Antibody Fv mutants against an XRE family transcriptional regulator

The target is an XRE family transcriptional regulator from Betaproteobacteria, possibly just one domain: MKTRVIDGIEIEESSGNVYADLGMPDAEEMLVKCHLAMKIEEIIKSRRWTQQQAAEVLGMPQPKLSKMLRGQFRGISQAKMLECLNLLGRDVQIVVGPARRTRARAAGRLDVVFA

The starting Fv, with heavy (H:) and light (L:) chains each numbered sequentially, is: VH: QVQLQQSDAELVKPGASVKISCKASGYTYTFSRIHWVKQKPEQGLEWIGYITIQTGTTKYNEKFKGKATLTADKSSSTAYMQLNSLTSEDSAVYFCKMGQDGYWGQGTTLTVSS VL: DIVMTQSQKFMSTSLGNRVSVTCKASQNKPILIAWFQQKPGQSPKTLIYSDTKRFSGVPDRFTGSGSGTDFTLTINNVQSEDLAEYFCQQSFRGTSTFGGGTKLEIK

Predicted complex (target, then binder):
């Protein structure tokens, strides 16, 4: 969700990562988790499951699921969130893109793409 | 294109063990599950279990615990199923299947014969 | 364990007809349903996954439906190539079970 309009004025974020704008040291990981949590919630809503039913499917306590879906996922590994997607019936692929050699940026970035 | 290539048919004696392979190609599948399925002639399908190749995480049908052992080699993208203490009841075609996108291997026929 | 029952082992129909293959779960859990087609001597092929989603290349005359404990694969406008056995599969918390299968014959 990339809508940034305030009172009819479009505000452009400085980095495209709200966690980096807040100075968080794990900003890239947090952004990935944010996108994964958003997709998990989307799938649960499309199935019309209650959070209690979804927690049963995912094999986790409902309070933990609720916290994860509200953005409190620092203590939940990416691997666990990918497992959640598997349990919800979604396959996950990891794609390594081409090398980046055109700028001073030394590190690649990790993106989440939903089909 | 995604492909699951299984090892060749096996003819073995009772009491032996066998290891069936399932090599995945076509893309990286770190968190896709490889499921194993048994089919005896003129019978239905039985789910044996799955393995997530990248993590080694497994889950088994309780009926097959002790009979089947699932392993993986993530460097070669290959899943393995070892079947132990073979009897004639283990004679079947065994399939591997990738995740929810539903690609099936060609099957491996196991014949346990005295 | 959740047992999946396909009460009709055999069904017979004519070209162009509509048939429904049913599958019943022994427990009312939030399960995911898949449907497979298997022709003699071949590997199963996925028709439907995640209850209602058609696998790539599957004609739209195949549809999945149902909820709770009762699930249906509907085949509209049956064609001669639909002669096969059809299986349902449930998934819940990482475990799976298959239905016993339904053989469709075409007169």
């Amino acid at each position: 969700m990339k809508t940034r309009v305030i009172d009819g004025i479009e505000i452009e974020e400085s980095s495209g990562n709200v966690y980096a704008d807040l100075g968080m040291p794990d900003a890239e990981e947090m952004l990935v988790k944010c996108h994964l949590a958003m997709k998990i919630e989307e799938i649960i809503k499309s199935r019309r499951w209650t959070q209690q039913q979804a927690a049963e499917v995912l094999g986790m306590p409902q309070p933990k699921l609720s916290k994860m879906l509200r953005g409190q996922f620092r203590g939940i590994s990416q691997a666990k969130m990918l497992e959640c997607l598997n349990l919800l019936g979604r396959d996950v692929q990891i794609v390594v893109g081409p090398a980046r050699r055109t700028r001073a940026r030394a590190a690649g970035r990790l993106d989440v793409v939903f089909a | 294109q995604v492909q699951l290539q299984q090892s060749d048919a096996e003819l073995v004696k009772p009491g032996a063990s066998v290891k069936i392979s399932c090599k995945a190609s076509g893309y990286t599948y770190t968190f896709s599950r490889i499921h194993w399925v048994k089919q005896k002639p003129e019978q239905g399908l039985e789910w044996i279990g799955y393995i997530t190749i990248q993590t080694g995480t497994t889950k088994y049908n309780e009926k097959f615990k002790g009979k089947a052992t699932l392993t993986a080699d993530k460097s070669s993208s290959t899943a393995y199923m070892q079947l132990n203490s073979l009897t004639s009841e283990d004679s079947a075609v065994y399939f591997c299947k990738m995740g929810q996108d539903g690609y099936w291997g060609q099957g491996t026929t196991l014949t346990v014969s005295s | 364990d959740i047992v999946m029952t396909q009460s009709q082992k055999f069904m017979s129909t004519s070209l162009g007809n509509r048939v429904s293959v049913t599958c019943k779960a022994s427990q009312n859990k939030p399960i995911l349903i898949a449907w497979f087609q298997q022709k003699p001597g071949q590997s199963p092929k996925t028709l439907i996954y995640s209850d209602t989603k058609r696998f790539s290349g599957v004609p739209d005359r195949f549809t999945g439906s149902g909820s709770g404990t009762d699930f249906t694969l509907t085949i509209n406008n049956v064609q001669s190539e639909d002669l096969a056995e059809y299986f349902c599969q449930q998934s819940f918390r990482g475990t799976s079970t298959f239905g016993g299968g339904t053989k469709l014959e075409i007169k």

All structures and outcomes here come from computer prediction, not measurement.

1. What happens with H:Thr28Asp, H:Phe31Met and H:Gln100Arg? In CDR-H1, H:Thr28 grazes target Ile94 and H:Phe31 rests on Ala79, Leu82 and Ile94. In CDR-H3, H:Gln100 contacts Gly89, and its backbone hydrogen-bonds to Asp91. The predicted loss is large, with no reliable pose. Losing the aromatic ring may matter, but the three changes cannot be separated.

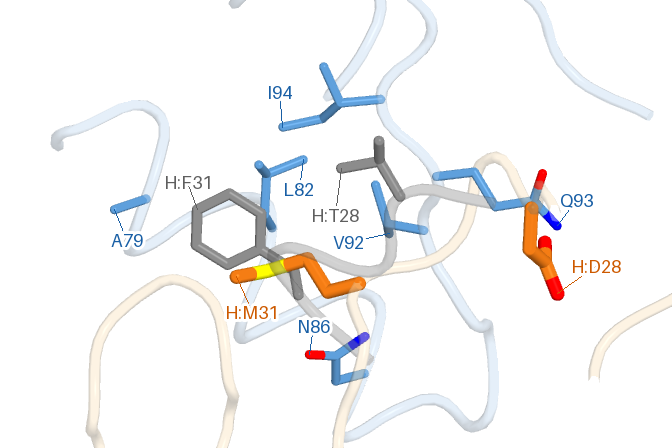
H:Phe31Met and H:Thr28Asp, laid onto the starting pose near Ala79, Leu82 and Ile94, with old side chains gray, new ones orange and target residues blue. In every panel, a dashed line is a polar contact in that particular model; the text follows the consensus of the predictions, so the two can differ.

2. How do L:Ile31Ala and L:Arg93Tyr fare? The backbone of L:Ile31 (CDR-L1) hydrogen-bonds to target Arg47, while L:Arg93 (CDR-L3) lies against Glu56 and Val57 and bonds to the Glu56 backbone. Predicted affinity is far lower. The model cannot place this mutant with confidence, so contacts offer no explanation.

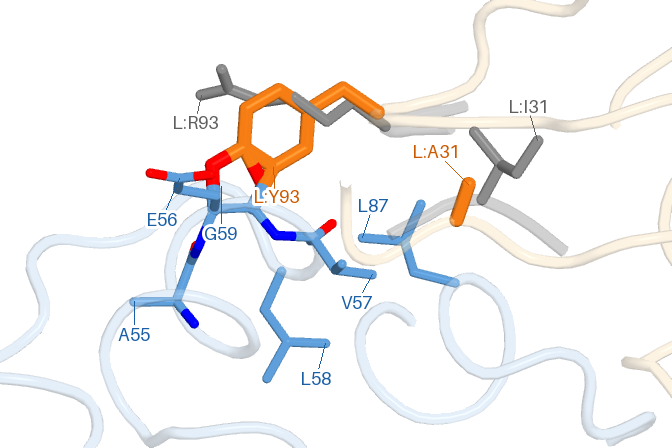
L:Arg93Tyr and L:Ile31Ala, with target Glu56, Val57 and Leu87.

3. What do L:Pro30Glu and L:Leu32Asp do in CDR-L1? L:Pro30 sits against target Trp49, Gln53 and Val57, and L:Leu32 against Trp49 and Leu88. The mutant is a much poorer predicted binder, without a dependable pose. Two carboxylates would probably be costly to bury on this largely hydrophobic patch.

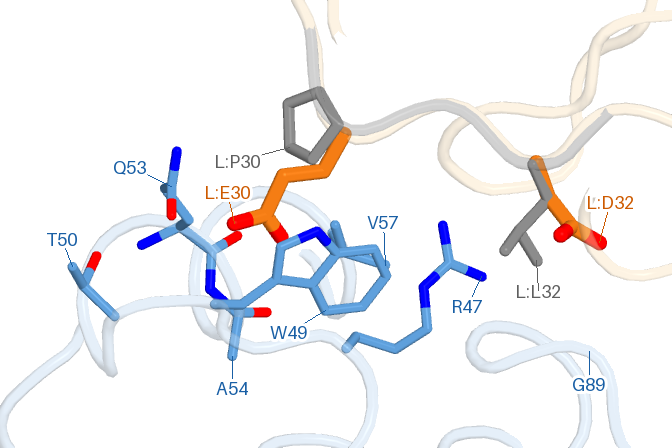
L:Leu32Asp and L:Pro30Glu, laid onto the starting pose near target Trp49, Gln53 and Val57.

4. What follows from H:Asp101Thr and L:Ser50Asp? H:Asp101 (CDR-H3) hydrogen-bonds through its backbone to target Asp91, leaving two negative charges close together. L:Ser50 (CDR-L2) only brushes Arg47 and Gly89. The pair brings a predicted gain and becomes the baseline. H:Thr101 hydrogen-bonds to Asp91 and L:Asp50 forms a salt bridge with Arg47, so both relieved repulsion and added attraction may contribute.

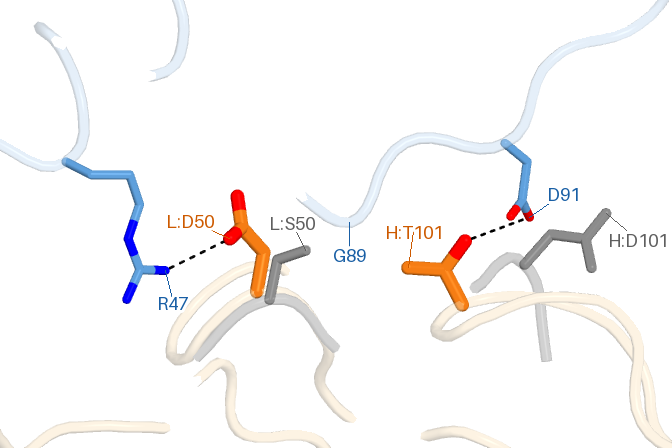
L:Ser50Asp and H:Asp101Thr, with target Arg47, Gly89 and Asp91.

5. What about H:Thr28Ser with H:Arg33Lys in CDR-H1? H:Thr28 has no consistent contact in this baseline, and H:Arg33 leans on target Asn86 and Leu87. The changes are predicted to be harmless but no help, and the baseline stays. H:Ser28 skims Ile94 and Val96, while H:Lys33 keeps the positive charge and just reaches Glu83 and Asn86.

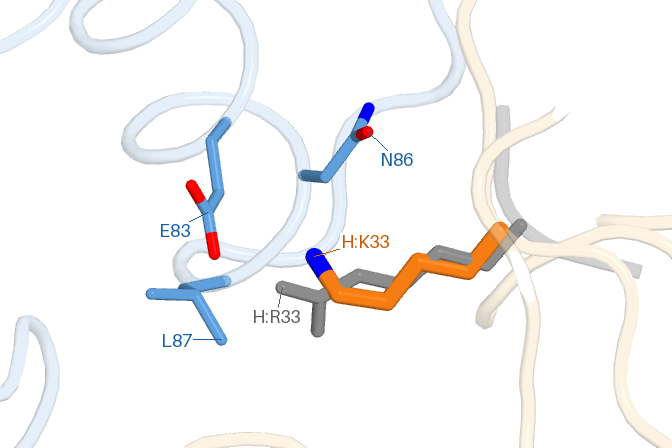
H:Arg33Lys, with target Glu83, Asn86 and Leu87.

6. Where do L:Asp50Glu, L:Asp51Gly and L:Phe92Gln lead? Both CDR-L2 aspartates form salt bridges with target Arg47, and L:Phe92 (CDR-L3) covers Glu56 and Val57. The mutant badly underperforms in silico and has no trustworthy pose. Removing one carboxylate, extending the other and making a hydrophobic contact polar could each be responsible.

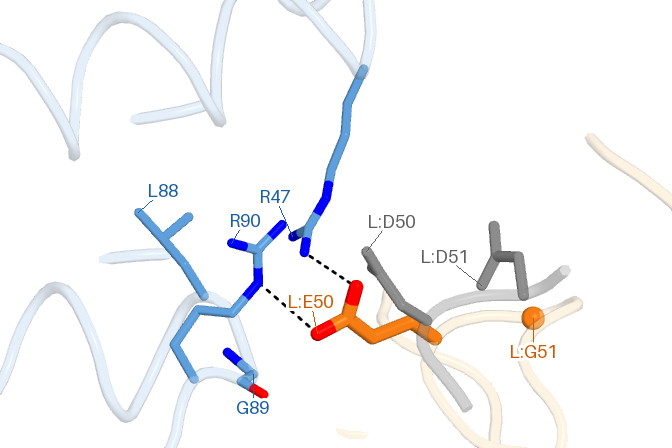
L:Asp50Glu and L:Asp51Gly, with target Arg47 and Arg90.

7. What is the effect of L:Ile31Leu and L:Phe92Leu? L:Ile31 makes its backbone bond to target Arg47, and L:Phe92 touches Glu56 and Val57. Predicted affinity is about the same, so neither is kept. L:Leu31 preserves the bond and L:Leu92 still meets Val57, although L:Arg93 trades its Glu56 hydrogen bond for contact with Gly59. Leucine seems an adequate hydrophobic substitute at both sites.

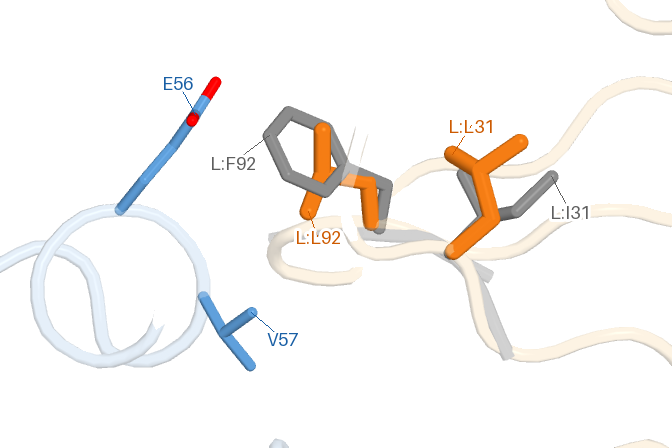
L:Phe92Leu and L:Ile31Leu, with target Glu56 and Val57.

8. How do H:Tyr29Ser, H:Thr101Ser and L:Leu32Asp combine? H:Tyr29 (CDR-H1) pairs backbone to backbone with target Ile94, H:Thr101 hydrogen-bonds to Asp91, and L:Leu32 contacts Trp49 and Leu88. A large predicted loss results, with no credible pose. L:Leu32Asp also appears in mutant 3, which makes charge at this hydrophobic site a suspect, though it is never tested alone.

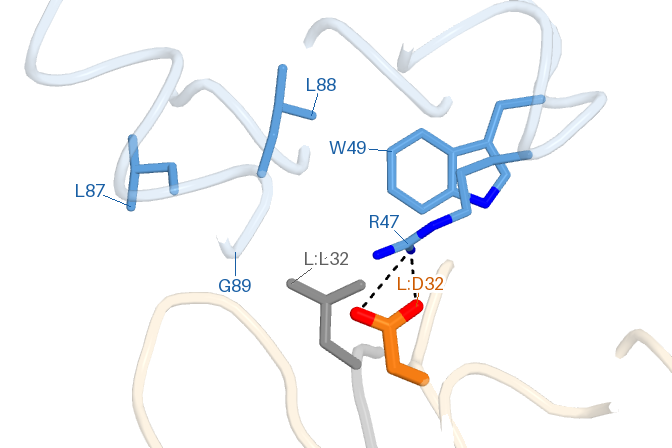
L:Leu32Asp, with target Arg47, Trp49 and Leu88.

9. What about H:Thr28Ser with H:Arg33Gln? H:Thr28 lacks a stable partner, and H:Arg33 lies along target Asn86 and Leu87. This mutant is a better predicted binder and the new baseline. H:Ser28 grazes Ile94, and H:Gln33 contacts Asn86. H:Tyr29, H:Phe31 and L:Leu32 gain contacts, while H:Phe31 and H:Ser32 lose some with Val92. Only H:33 differs from mutant 5, so glutamine outdoes lysine, perhaps because a shorter, neutral side chain lets the loop settle.

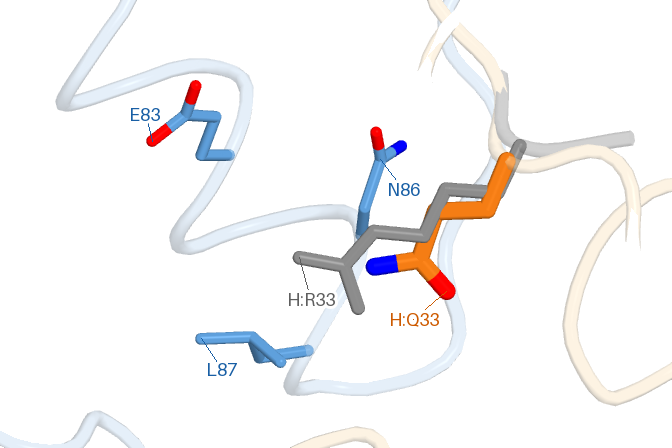
H:Arg33Gln, with target Glu83, Asn86 and Leu87.

10. What do H:Ser28Gly and L:Asp50Gly do? H:Ser28 lightly touches target Ile94, and L:Asp50 pairs with Arg47. Predicted affinity is lower, and the baseline holds. H:Gly28 brushes Gln93 and Ile94, and L:Gly50 hardly reaches Arg47. The missing salt bridge is the likeliest cause, though glycine may also loosen either loop.

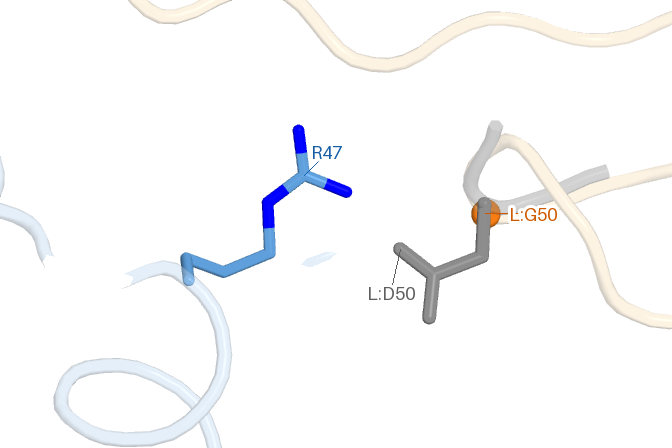
L:Asp50Gly, with target Arg47.

11. How do L:Pro30Ile and L:Lys53Tyr fare? L:Pro30 nestles against target Trp49, Gln53 and Val57, while L:Lys53 (CDR-L2) sits near the similarly charged Arg90. Together they are predicted to be very harmful. L:Ile30 keeps proline's partners and L:Tyr53 finds no lasting contact, but L:Ile31 and L:Leu32 both lose Arg47. Proline may hold CDR-L1 in shape, although the tyrosine cannot be cleared.

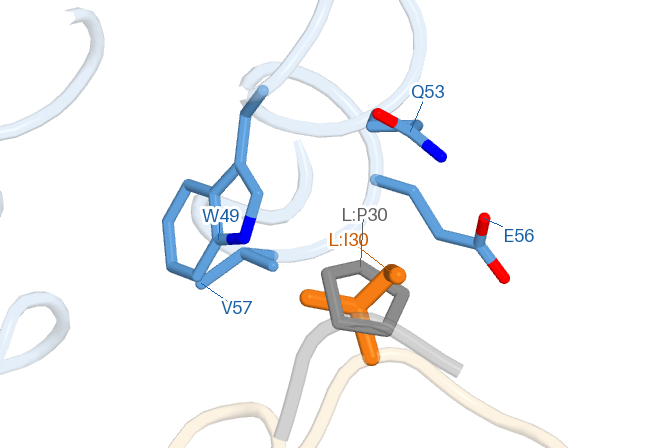
L:Pro30Ile, with target Trp49, Gln53 and Val57.

12. What comes of H:Tyr29Phe and L:Phe92Val? H:Tyr29 both rests on target Ile94 and pairs with its backbone, and L:Phe92 spans Glu56 and Val57. The mutant underperforms the baseline in silico. H:Phe29 disengages, H:Ser28 bonds to Ile94 instead, and H:Phe31 loses Ala79, Glu83 and Asn86. L:Val92 touches only Val57, as leucine did without penalty, so the CDR-H1 shift is the stronger suspect.

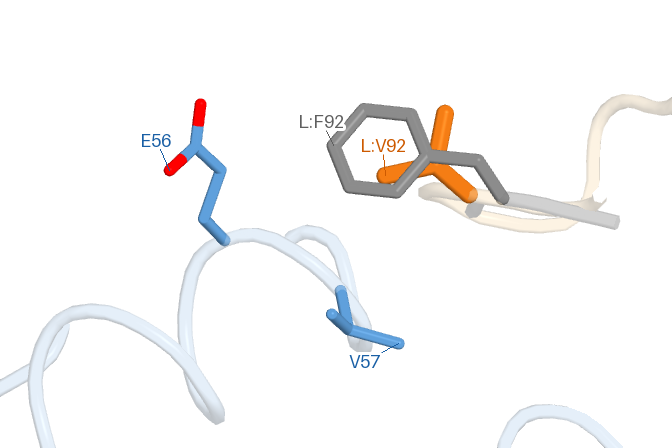
L:Phe92Val, with target Glu56 and Val57.

13. What happens with H:Thr52Ile, H:Gln100Ser and L:Arg93Ala? H:Thr52 (CDR-H2) has no regular contact, H:Gln100 now hydrogen-bonds to the target's Asn86 backbone, and L:Arg93 lies on Glu56 and Val57. Predicted affinity is higher, and all three enter the baseline. H:Ile52 and nearby H:Thr57 meet Glu83, while L:Ala93 retains Val57. H:Ser100 fits against Gly89 and Arg90 and hydrogen-bonds with Gly89 and Asp91. The added heavy-chain contacts plausibly explain the gain, but no change is isolated.

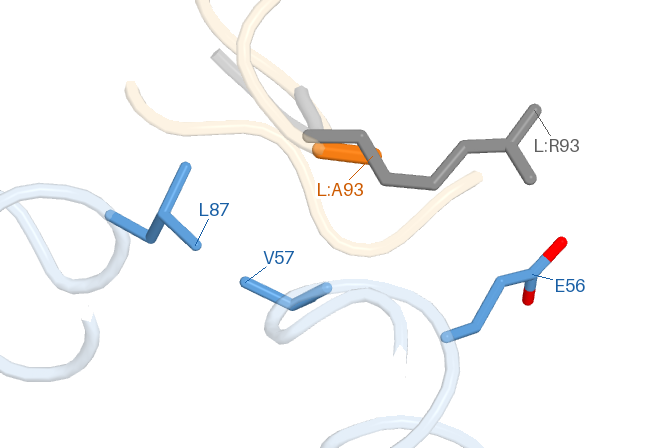
L:Arg93Ala, with target Glu56, Val57 and Leu87.

14. What follows from H:Phe31Leu, H:Ile52Pro and H:Ser100Thr? H:Phe31 contacts target Leu82, Glu83 and Asn86, and its backbone bonds to Asn86 and Val92. H:Ile52 touches Glu83, and H:Ser100 engages Gly89 through Asp91. A predicted loss leaves the baseline in place. H:Thr100 keeps both hydrogen bonds, but H:Leu31 and H:Pro52 disengage and H:Tyr29 loses Ile94. The aromatic ring may be what anchors CDR-H1, though the proline could share the blame.

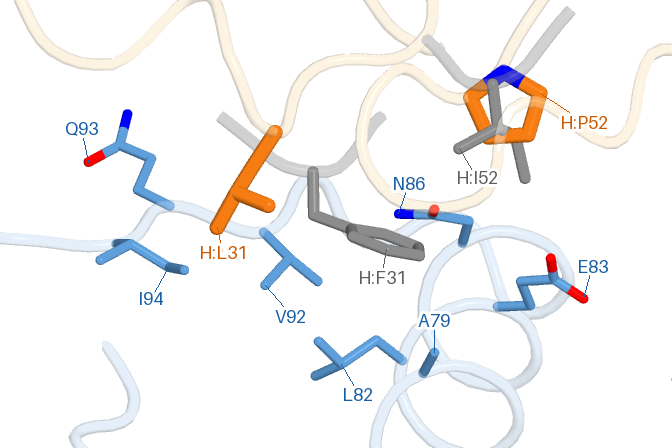
H:Phe31Leu and H:Ile52Pro, with target Leu82, Glu83, Asn86 and Val92.

15. What is the effect of H:Ser28Leu, H:Ser32Asp and L:Ala93Glu? In CDR-H1, H:Ser28 has no persistent contact and H:Ser32 hydrogen-bonds to target Asp91. L:Ala93 touches Val57. This is a far poorer predicted binder, with no convincing pose. The new acids would lie near Asp91 and Glu56, so repulsion is a reasonable guess.

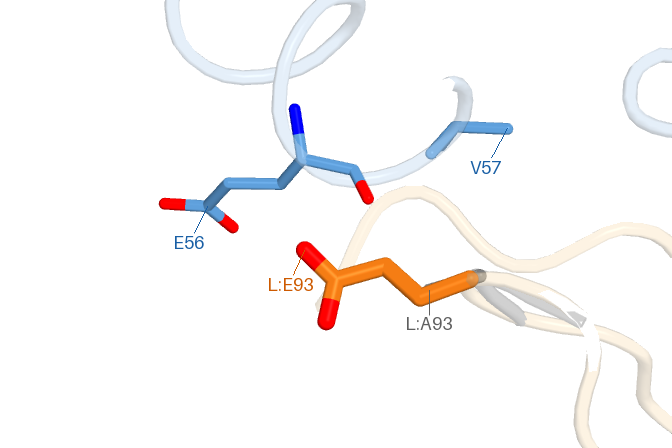
L:Ala93Glu, with target Glu56 and Val57.

16. How do H:Tyr29Asn and H:Ser100Thr compare with the baseline? H:Tyr29 holds target Ile94 through packing and backbone pairing, and H:Ser100 engages Gly89, Arg90 and Asp91. Predicted affinity is essentially unchanged, so the baseline remains. H:Asn29 keeps the backbone pairing, which may matter more than the ring. H:Thr100 contacts the same three residues, hydrogen-bonding to Asp91 as H:Thr101 loses its own bond there.

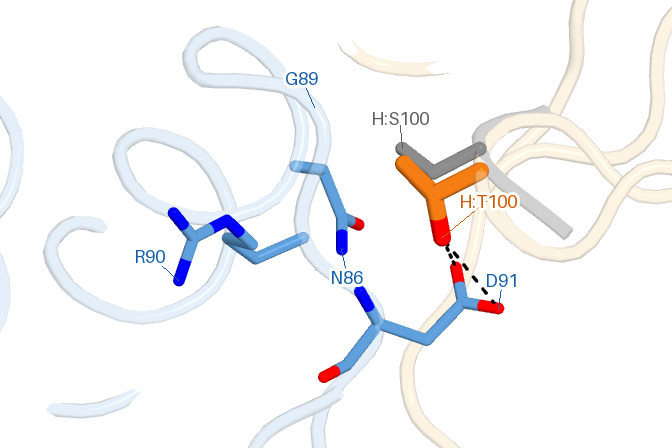
H:Ser100Thr, with target Gly89, Arg90 and Asp91.

The best design is mutant 13, a far better predicted binder than the start, with a confidently modelled interface. It carries H:Thr28Ser, H:Arg33Gln, H:Thr52Ile, H:Gln100Ser, H:Asp101Thr, L:Ser50Asp and L:Arg93Ala: VH: QVQLQQSDAELVKPGASVKISCKASGYSYTFSQIHWVKQKPEQGLEWIGYIIIQTGTTKYNEKFKGKATLTADKSSSTAYMQLNSLTSEDSAVYFCKMGSTGYWGQGTTLTVSS VL: DIVMTQSQKFMSTSLGNRVSVTCKASQNKPILIAWFQQKPGQSPKTLIYDDTKRFSGVPDRFTGSGSGTDFTLTINNVQSEDLAEYFCQQSFAGTSTFGGGTKLEIK

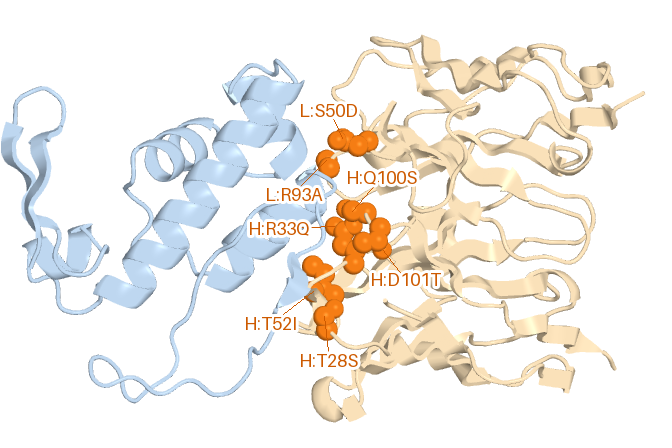
The final complex, with the target pale blue, the binder pale orange and side chains that differ from the start as orange spheres.

On the light chain, the predictions favor aspartates at L:50 and L:51 facing target Arg47, with L:Asp50 also reaching Arg90. They favor L:Pro30 and L:Leu32 on the patch around Trp49, and a sizeable hydrophobic residue at L:92 over Val57.

On the heavy chain, they favor phenylalanine at H:31 against Leu82, Glu83 and Asn86, with H:29 and H:31 pairing backbone to backbone with the target's Val92–Ile94 strand. Glutamine suits H:33 beside Asn86, and isoleucine fits H:52 beside Glu83. Small hydroxyl side chains at H:32, H:100 and H:101 suit the Gly89–Asp91 loop.

The predictions disfavor acids near Asp91, Glu56 or the Trp49 patch, removal of the Arg47 salt bridges, and changes that unseat CDR-H1 or CDR-L1. Because every mutant combines changes, most of these preferences remain inferences.